# Replacements in a nanobody against a DUF86 protein

The target is the DUF86 domain-containing protein from Desulfuribacillus alkaliarsenatis.

Target sequence: MLTKKIADLQKNILLLEQIKAEISIDNLHEDEVKYWAIERGLQLSVEIVIDIANILISANDWETPDTYRETLLKLGEKEIVPKAFAEKISGMAHFRNILVHDYLEMDENILKEVLTVGIADIVKYIDYVNRYLKS

Starting nanobody: QVQLQESGGGLVQAGGSLRLSCAASGSISRVYLMGWYRQAPGKEREFVAGIFNNGNTNYADSVKGRFTISRDNDTVYLQMNSLKPEDTAVYYCAAYAFVKEDPEPAEMYWGQGTQVTVSS

Nothing here is measured: all structures and effects on binding are a model's predictions.

## N54->R and F98->G

We begin with N54->R in CDR2 and F98->G in CDR3. The nanobody's N54 hydrogen-bonds to target Q10 and rests against N130, while its F98 lies on target V123 and K124.

The pair is predicted to weaken binding, so the starting design remains the running best. The model cannot place this mutant reliably. Glycine may give up useful hydrophobic contact, or arginine may crowd its site.

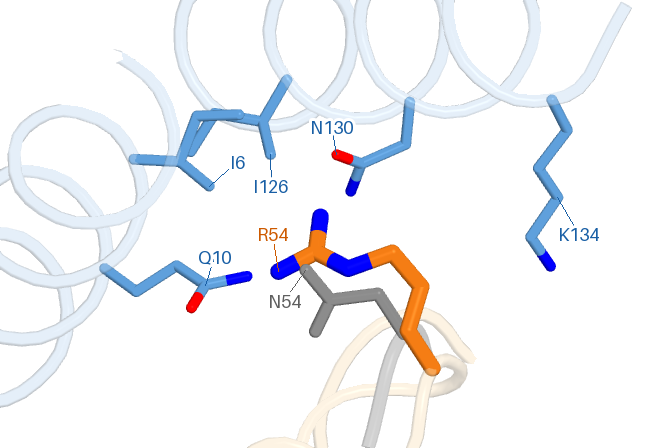
N54->R, overlaid on the earlier pose near target Q10 and N130, with the old side chain gray, the new one orange and target residues blue. These views use one predicted model apiece and draw its polar contacts as dashes; only those that persist from model to model count as bonds in the text.

## F52->N and N58->R

Next come F52->N and N58->R, both in CDR2. F52 touches target Q10 and L14, and the nanobody's N58 touches target K11 and L14.

This mutant comes out behind in the prediction, with no dependable binding geometry. Perhaps target L14 misses its aromatic partner, though we cannot separate the two replacements.

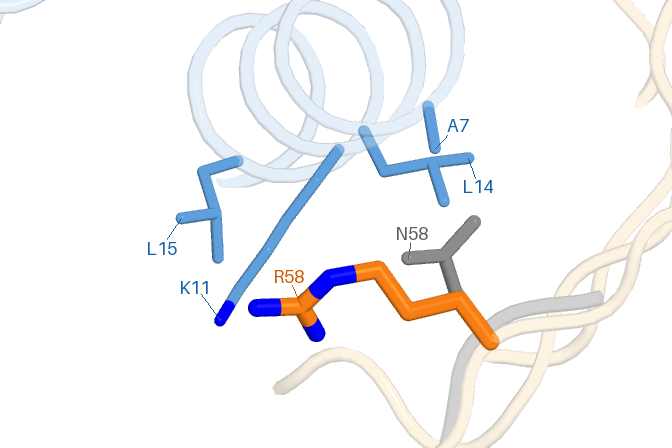
N58->R, overlaid on the earlier pose beside target K11 and L14.

## R30->E and M108->H

Now consider R30->E in CDR1 with M108->H in CDR3. R30 forms a salt bridge with target D127 but sits near the target's positive K124 and R131. The nanobody's M108 leans on target E17.

The predicted effect is negative, and the new contacts are uncertain. Reversing the charge could relieve one repulsion only to create another with target D127, and histidine may carry its own cost.

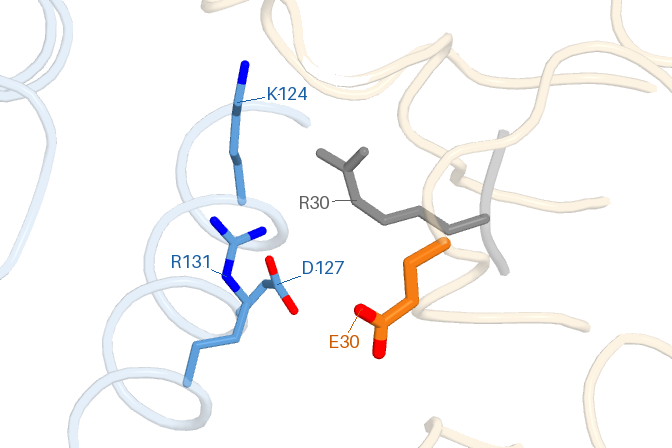
R30->E among target K124, D127 and R131.

## F52->T and N56->T

Back in CDR2, we have F52->T and N56->T. The ring of F52 covers target Q10 and L14, and the nanobody's N56 touches and hydrogen-bonds to that same glutamine.

Together they are predicted to destabilize the complex, leaving the starting design as the running best. No trustworthy pose emerges, but threonine may be too short to maintain these contacts.

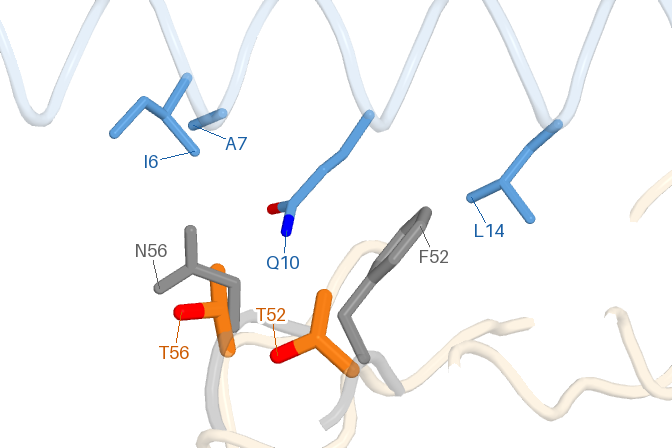
F52->T and N56->T, overlaid on the earlier pose near target Q10 and L14.

## F52->W

What about F52->W alone? Again we replace the CDR2 phenylalanine that meets target Q10 and L14.

This is predicted to strengthen binding greatly, and the mutant becomes the running best. W52 keeps both contacts and also reaches target I13 and V123, while the nanobody's R30 settles against target D127. The larger ring probably fills a hydrophobic patch between helices. That would also fit the losses with small, polar asparagine and threonine, although neither was tried alone.

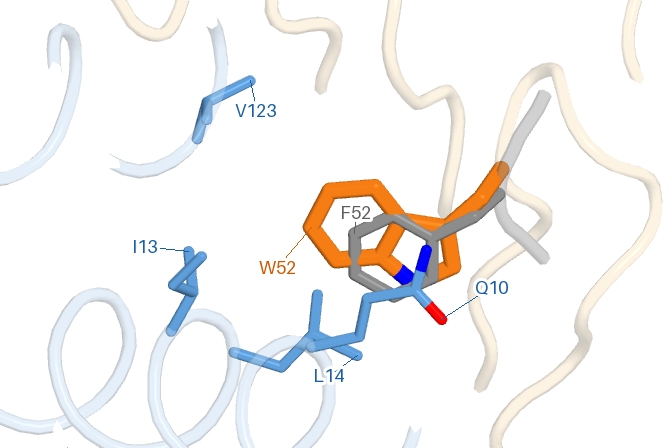
F52->W with target Q10, I13, L14 and V123.

## M108->R

Carrying W52 forward, we turn to M108->R in CDR3, where methionine lies against the acidic target residue E17.

The replacement is predicted to diminish binding sharply, and it is dropped. You might expect opposite charges to help, but the model finds no convincing arrangement, so we have no contacts to explain the loss.

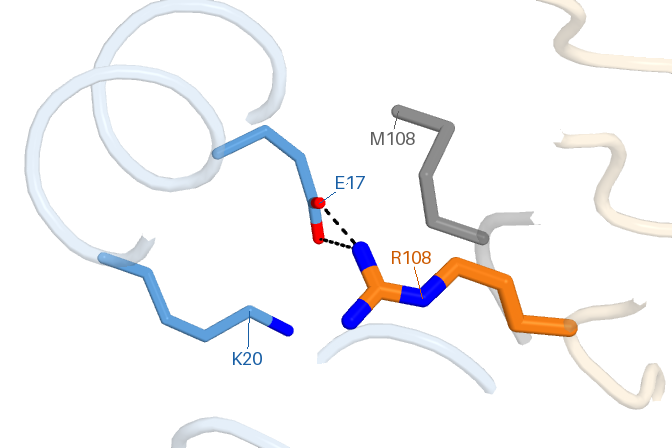
M108->R beside target E17 and K20.

## A106->W

Nearby in CDR3, A106->W replaces an alanine that only grazes target A120.

The mutant comes out behind the running best in the prediction. W106 meets target V117, and the nanobody's W52 reaches target I126. Its E104 gains a salt bridge with target K88 but also approaches the negative target D121. That repulsion, or the strain of fitting a bulky ring, may outweigh the added contacts.

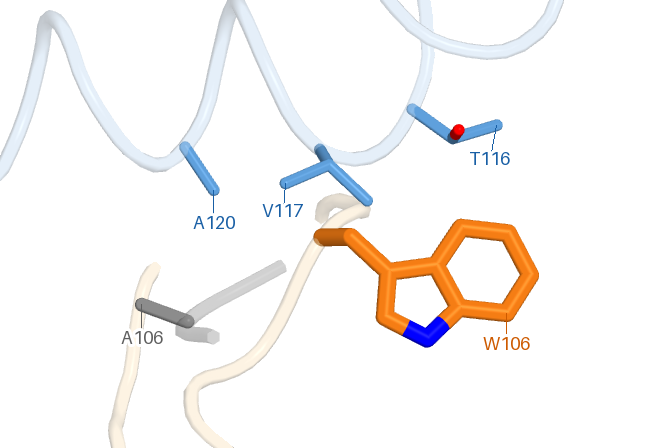
A106->W near target T116, V117 and A120, with the earlier nanobody overlaid on the new pose.

## Y32->R and L33->Y

We move to CDR1 for Y32->R and L33->Y. Y32 spreads across target V123, K124 and D127, and its neighbor L33 touches target L14.

The predicted effect is strongly negative, and the mutant cannot be positioned with confidence. Arginine may be a poor substitute for a flat ring, or tyrosine may crowd target L14.

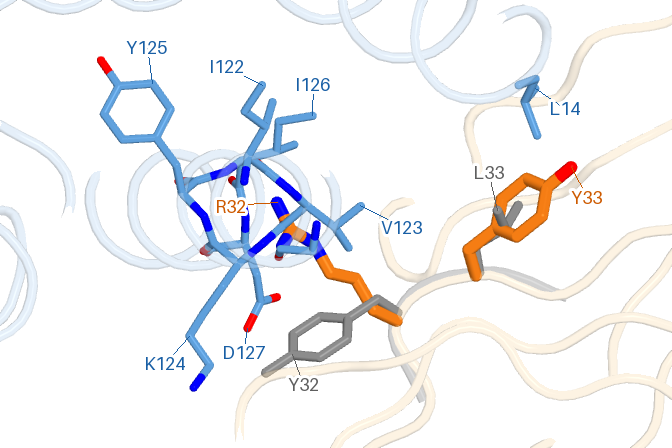
Y32->R and L33->Y, overlaid on the earlier pose near target L14, V123, K124 and D127.

## Y32->F and Y96->S

Here two tyrosines change: Y32->F in CDR1 and Y96->S in CDR3. Y32 contacts target V123, K124 and D127. The nanobody's Y96 hydrogen-bonds to target E17 and nestles against E17, A120 and V123.

The pair is predicted to destabilize the complex severely, so both tyrosines stay. Without a reliable structure, we can only suspect serine, which removes a whole ring where phenylalanine removes just a hydroxyl.

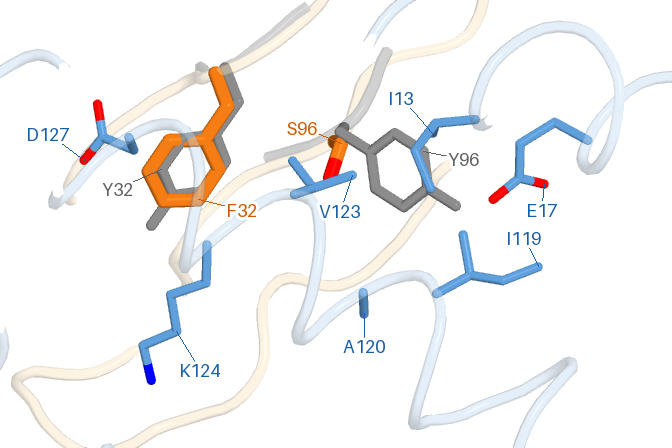
Y32->F and Y96->S with target E17, A120, V123 and D127.

## N54->D and A106->V

This mutant combines N54->D in CDR2 with A106->V in CDR3. In the running best, N54 rests on target N130, and the nanobody's A106 skims target A120.

It comes out ahead in the prediction, and both replacements are carried forward. D54 keeps its contact and adds hydrogen bonds to target Q10 and N130. The nanobody's V106 only brushes target T116, V117 and A120. The hydrogen bonds offer a plausible explanation, but neither replacement is tested alone.

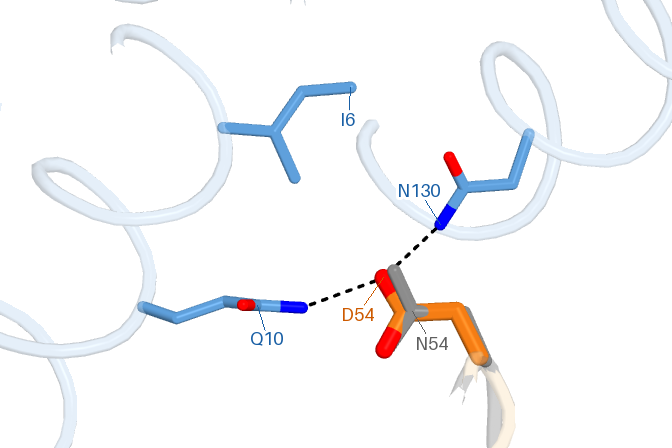
N54->D with target I6, Q10 and N130.

## N56->Y and Y96->E

Now take N56->Y in CDR2 and Y96->E in CDR3. N56 hydrogen-bonds to target Q10, while the nanobody's Y96 bonds to target E17 and covers A120 and V123.

Binding is predicted to weaken greatly, and the running best stands. The pose is unresolved. Glutamate could repel target E17 while giving up the ring's packing, and the new tyrosine might disrupt the bond to target Q10.

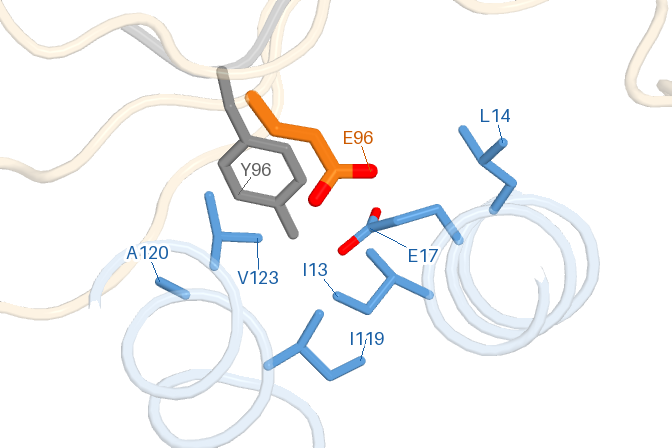
Y96->E, overlaid on the earlier pose near target E17, A120 and V123.

## E104->D

E104->D shortens a CDR3 side chain by one carbon. The original glutamate forms a salt bridge with target K124.

The replacement is predicted to boost binding, giving us a new running best. Yet D104 has no lasting contact with the target, and the only gain is that the nanobody's R30 now lies against target R131. The loop may sit more comfortably, but the contacts do not explain the result.

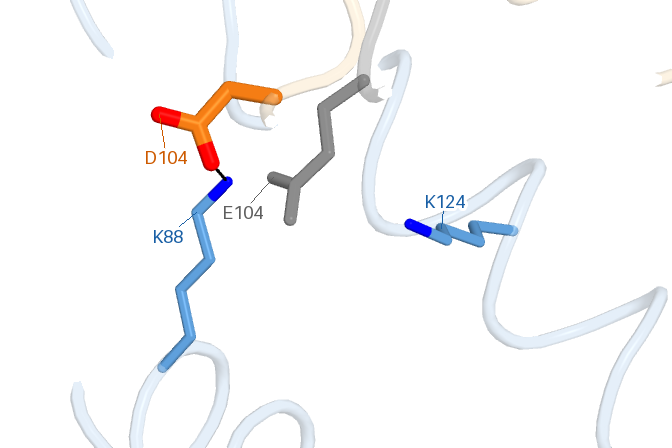
E104->D with target K88 and K124.

## M108->R with D54, D104 and V106

M108->R returns, this time in the updated nanobody. The CDR3 methionine still rests on target E17.

The mutant comes out far behind in the prediction, and now we have a pose to examine. R108 does form a salt bridge with target E17, but it also nears the positive target K20. The framework shifts too: its Y37 loses a hydrogen bond to the target's L14 backbone and contact with Q18, and its R45 loses a backbone hydrogen bond to target E22. Repulsion and lost bonds seem to outweigh fresh packing elsewhere, on target Q18, A21 and I126.

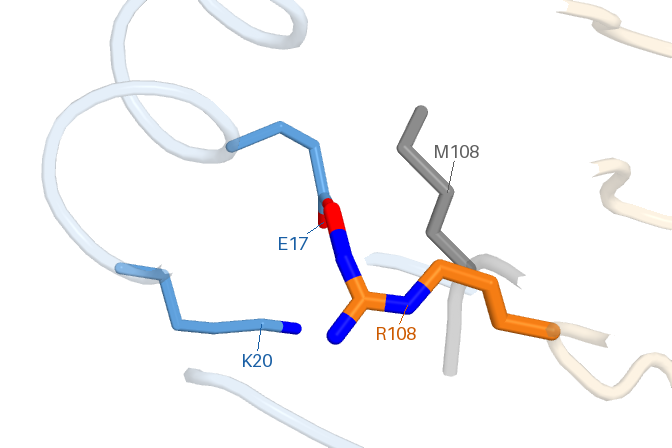
M108->R near target E17 and K20.

## Y96->L and M108->R

Staying in CDR3, we pair Y96->L with M108->R. Both original residues touch target E17, and the tyrosine also hydrogen-bonds to it and contacts target A120 and V123.

The predicted effect is large and negative, so neither is kept. L96 scarcely reaches target V123, and the nanobody's R108 again pairs with target E17 close to K20. Although its V106 gains contact with target A120, the same framework bonds disappear, suggesting that leucine does not relieve the trouble with arginine.

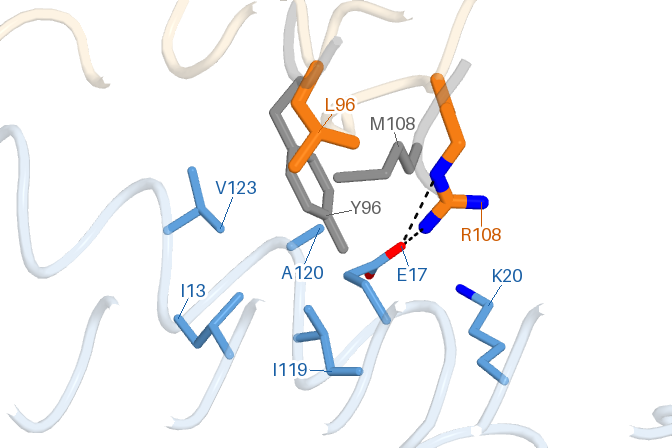
Y96->L and M108->R with target E17, K20, A120 and V123.

## L33->M and N58->F

Consider L33->M in CDR1 with N58->F in CDR2. Both original side chains touch target L14.

The pair is predicted to stabilize the complex and becomes the running best. M33 retains its contact, while F58 extends across target A7, Q10, K11 and L14. The nanobody's W52 gains target I126, though its R30 no longer presses on target R131, nor its Y96 on target A120. Broader coverage of the helix may explain the gain, but the credit belongs to the pair.

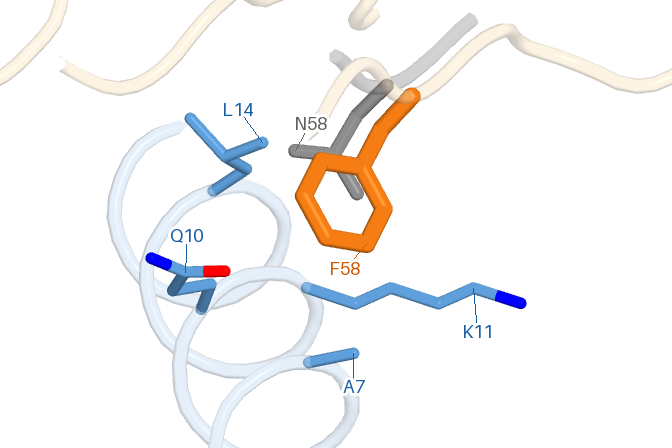
N58->F with target A7, Q10, K11 and L14.

## L33->M, F52->W, N54->D, N58->F, E104->D and A106->V together

The overall best design carries these six replacements and comes out far ahead of the start in the prediction, with a confidently modelled interface.

Final nanobody: QVQLQESGGGLVQAGGSLRLSCAASGSISRVYMMGWYRQAPGKEREFVAGIWNDGNTFYADSVKGRFTISRDNDTVYLQMNSLKPEDTAVYYCAAYAFVKEDPDPVEMYWGQGTQVTVSS

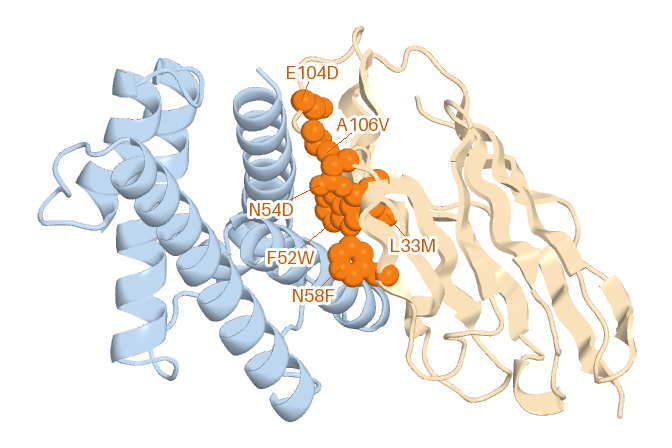
The final complex, with the target pale blue, the nanobody pale orange and the replaced side chains as orange spheres.

So what does this target want? The predictions favor broad hydrophobic coverage around its L14 and V123. Tryptophan at nanobody position 52 has the clearest support, with F58 and M33 favored as a pair. Around that patch, short polar side chains supply hydrogen bonds: nanobody D54 and N56 to target Q10, D54 also to target N130, and nanobody N53 to target D127.

The predictions also favor keeping the nanobody's M108 and, on the evidence of paired replacements only, its R30, Y32 and Y96. The framework bonds from its Y37 and R45 appear worth preserving, and aspartate is preferred to glutamate at 104. The choices to avoid are arginine at 108, tryptophan at 106 and probably any loss of the rings at 52 and 96. On this surface, an extra salt bridge does not by itself mean stronger predicted binding.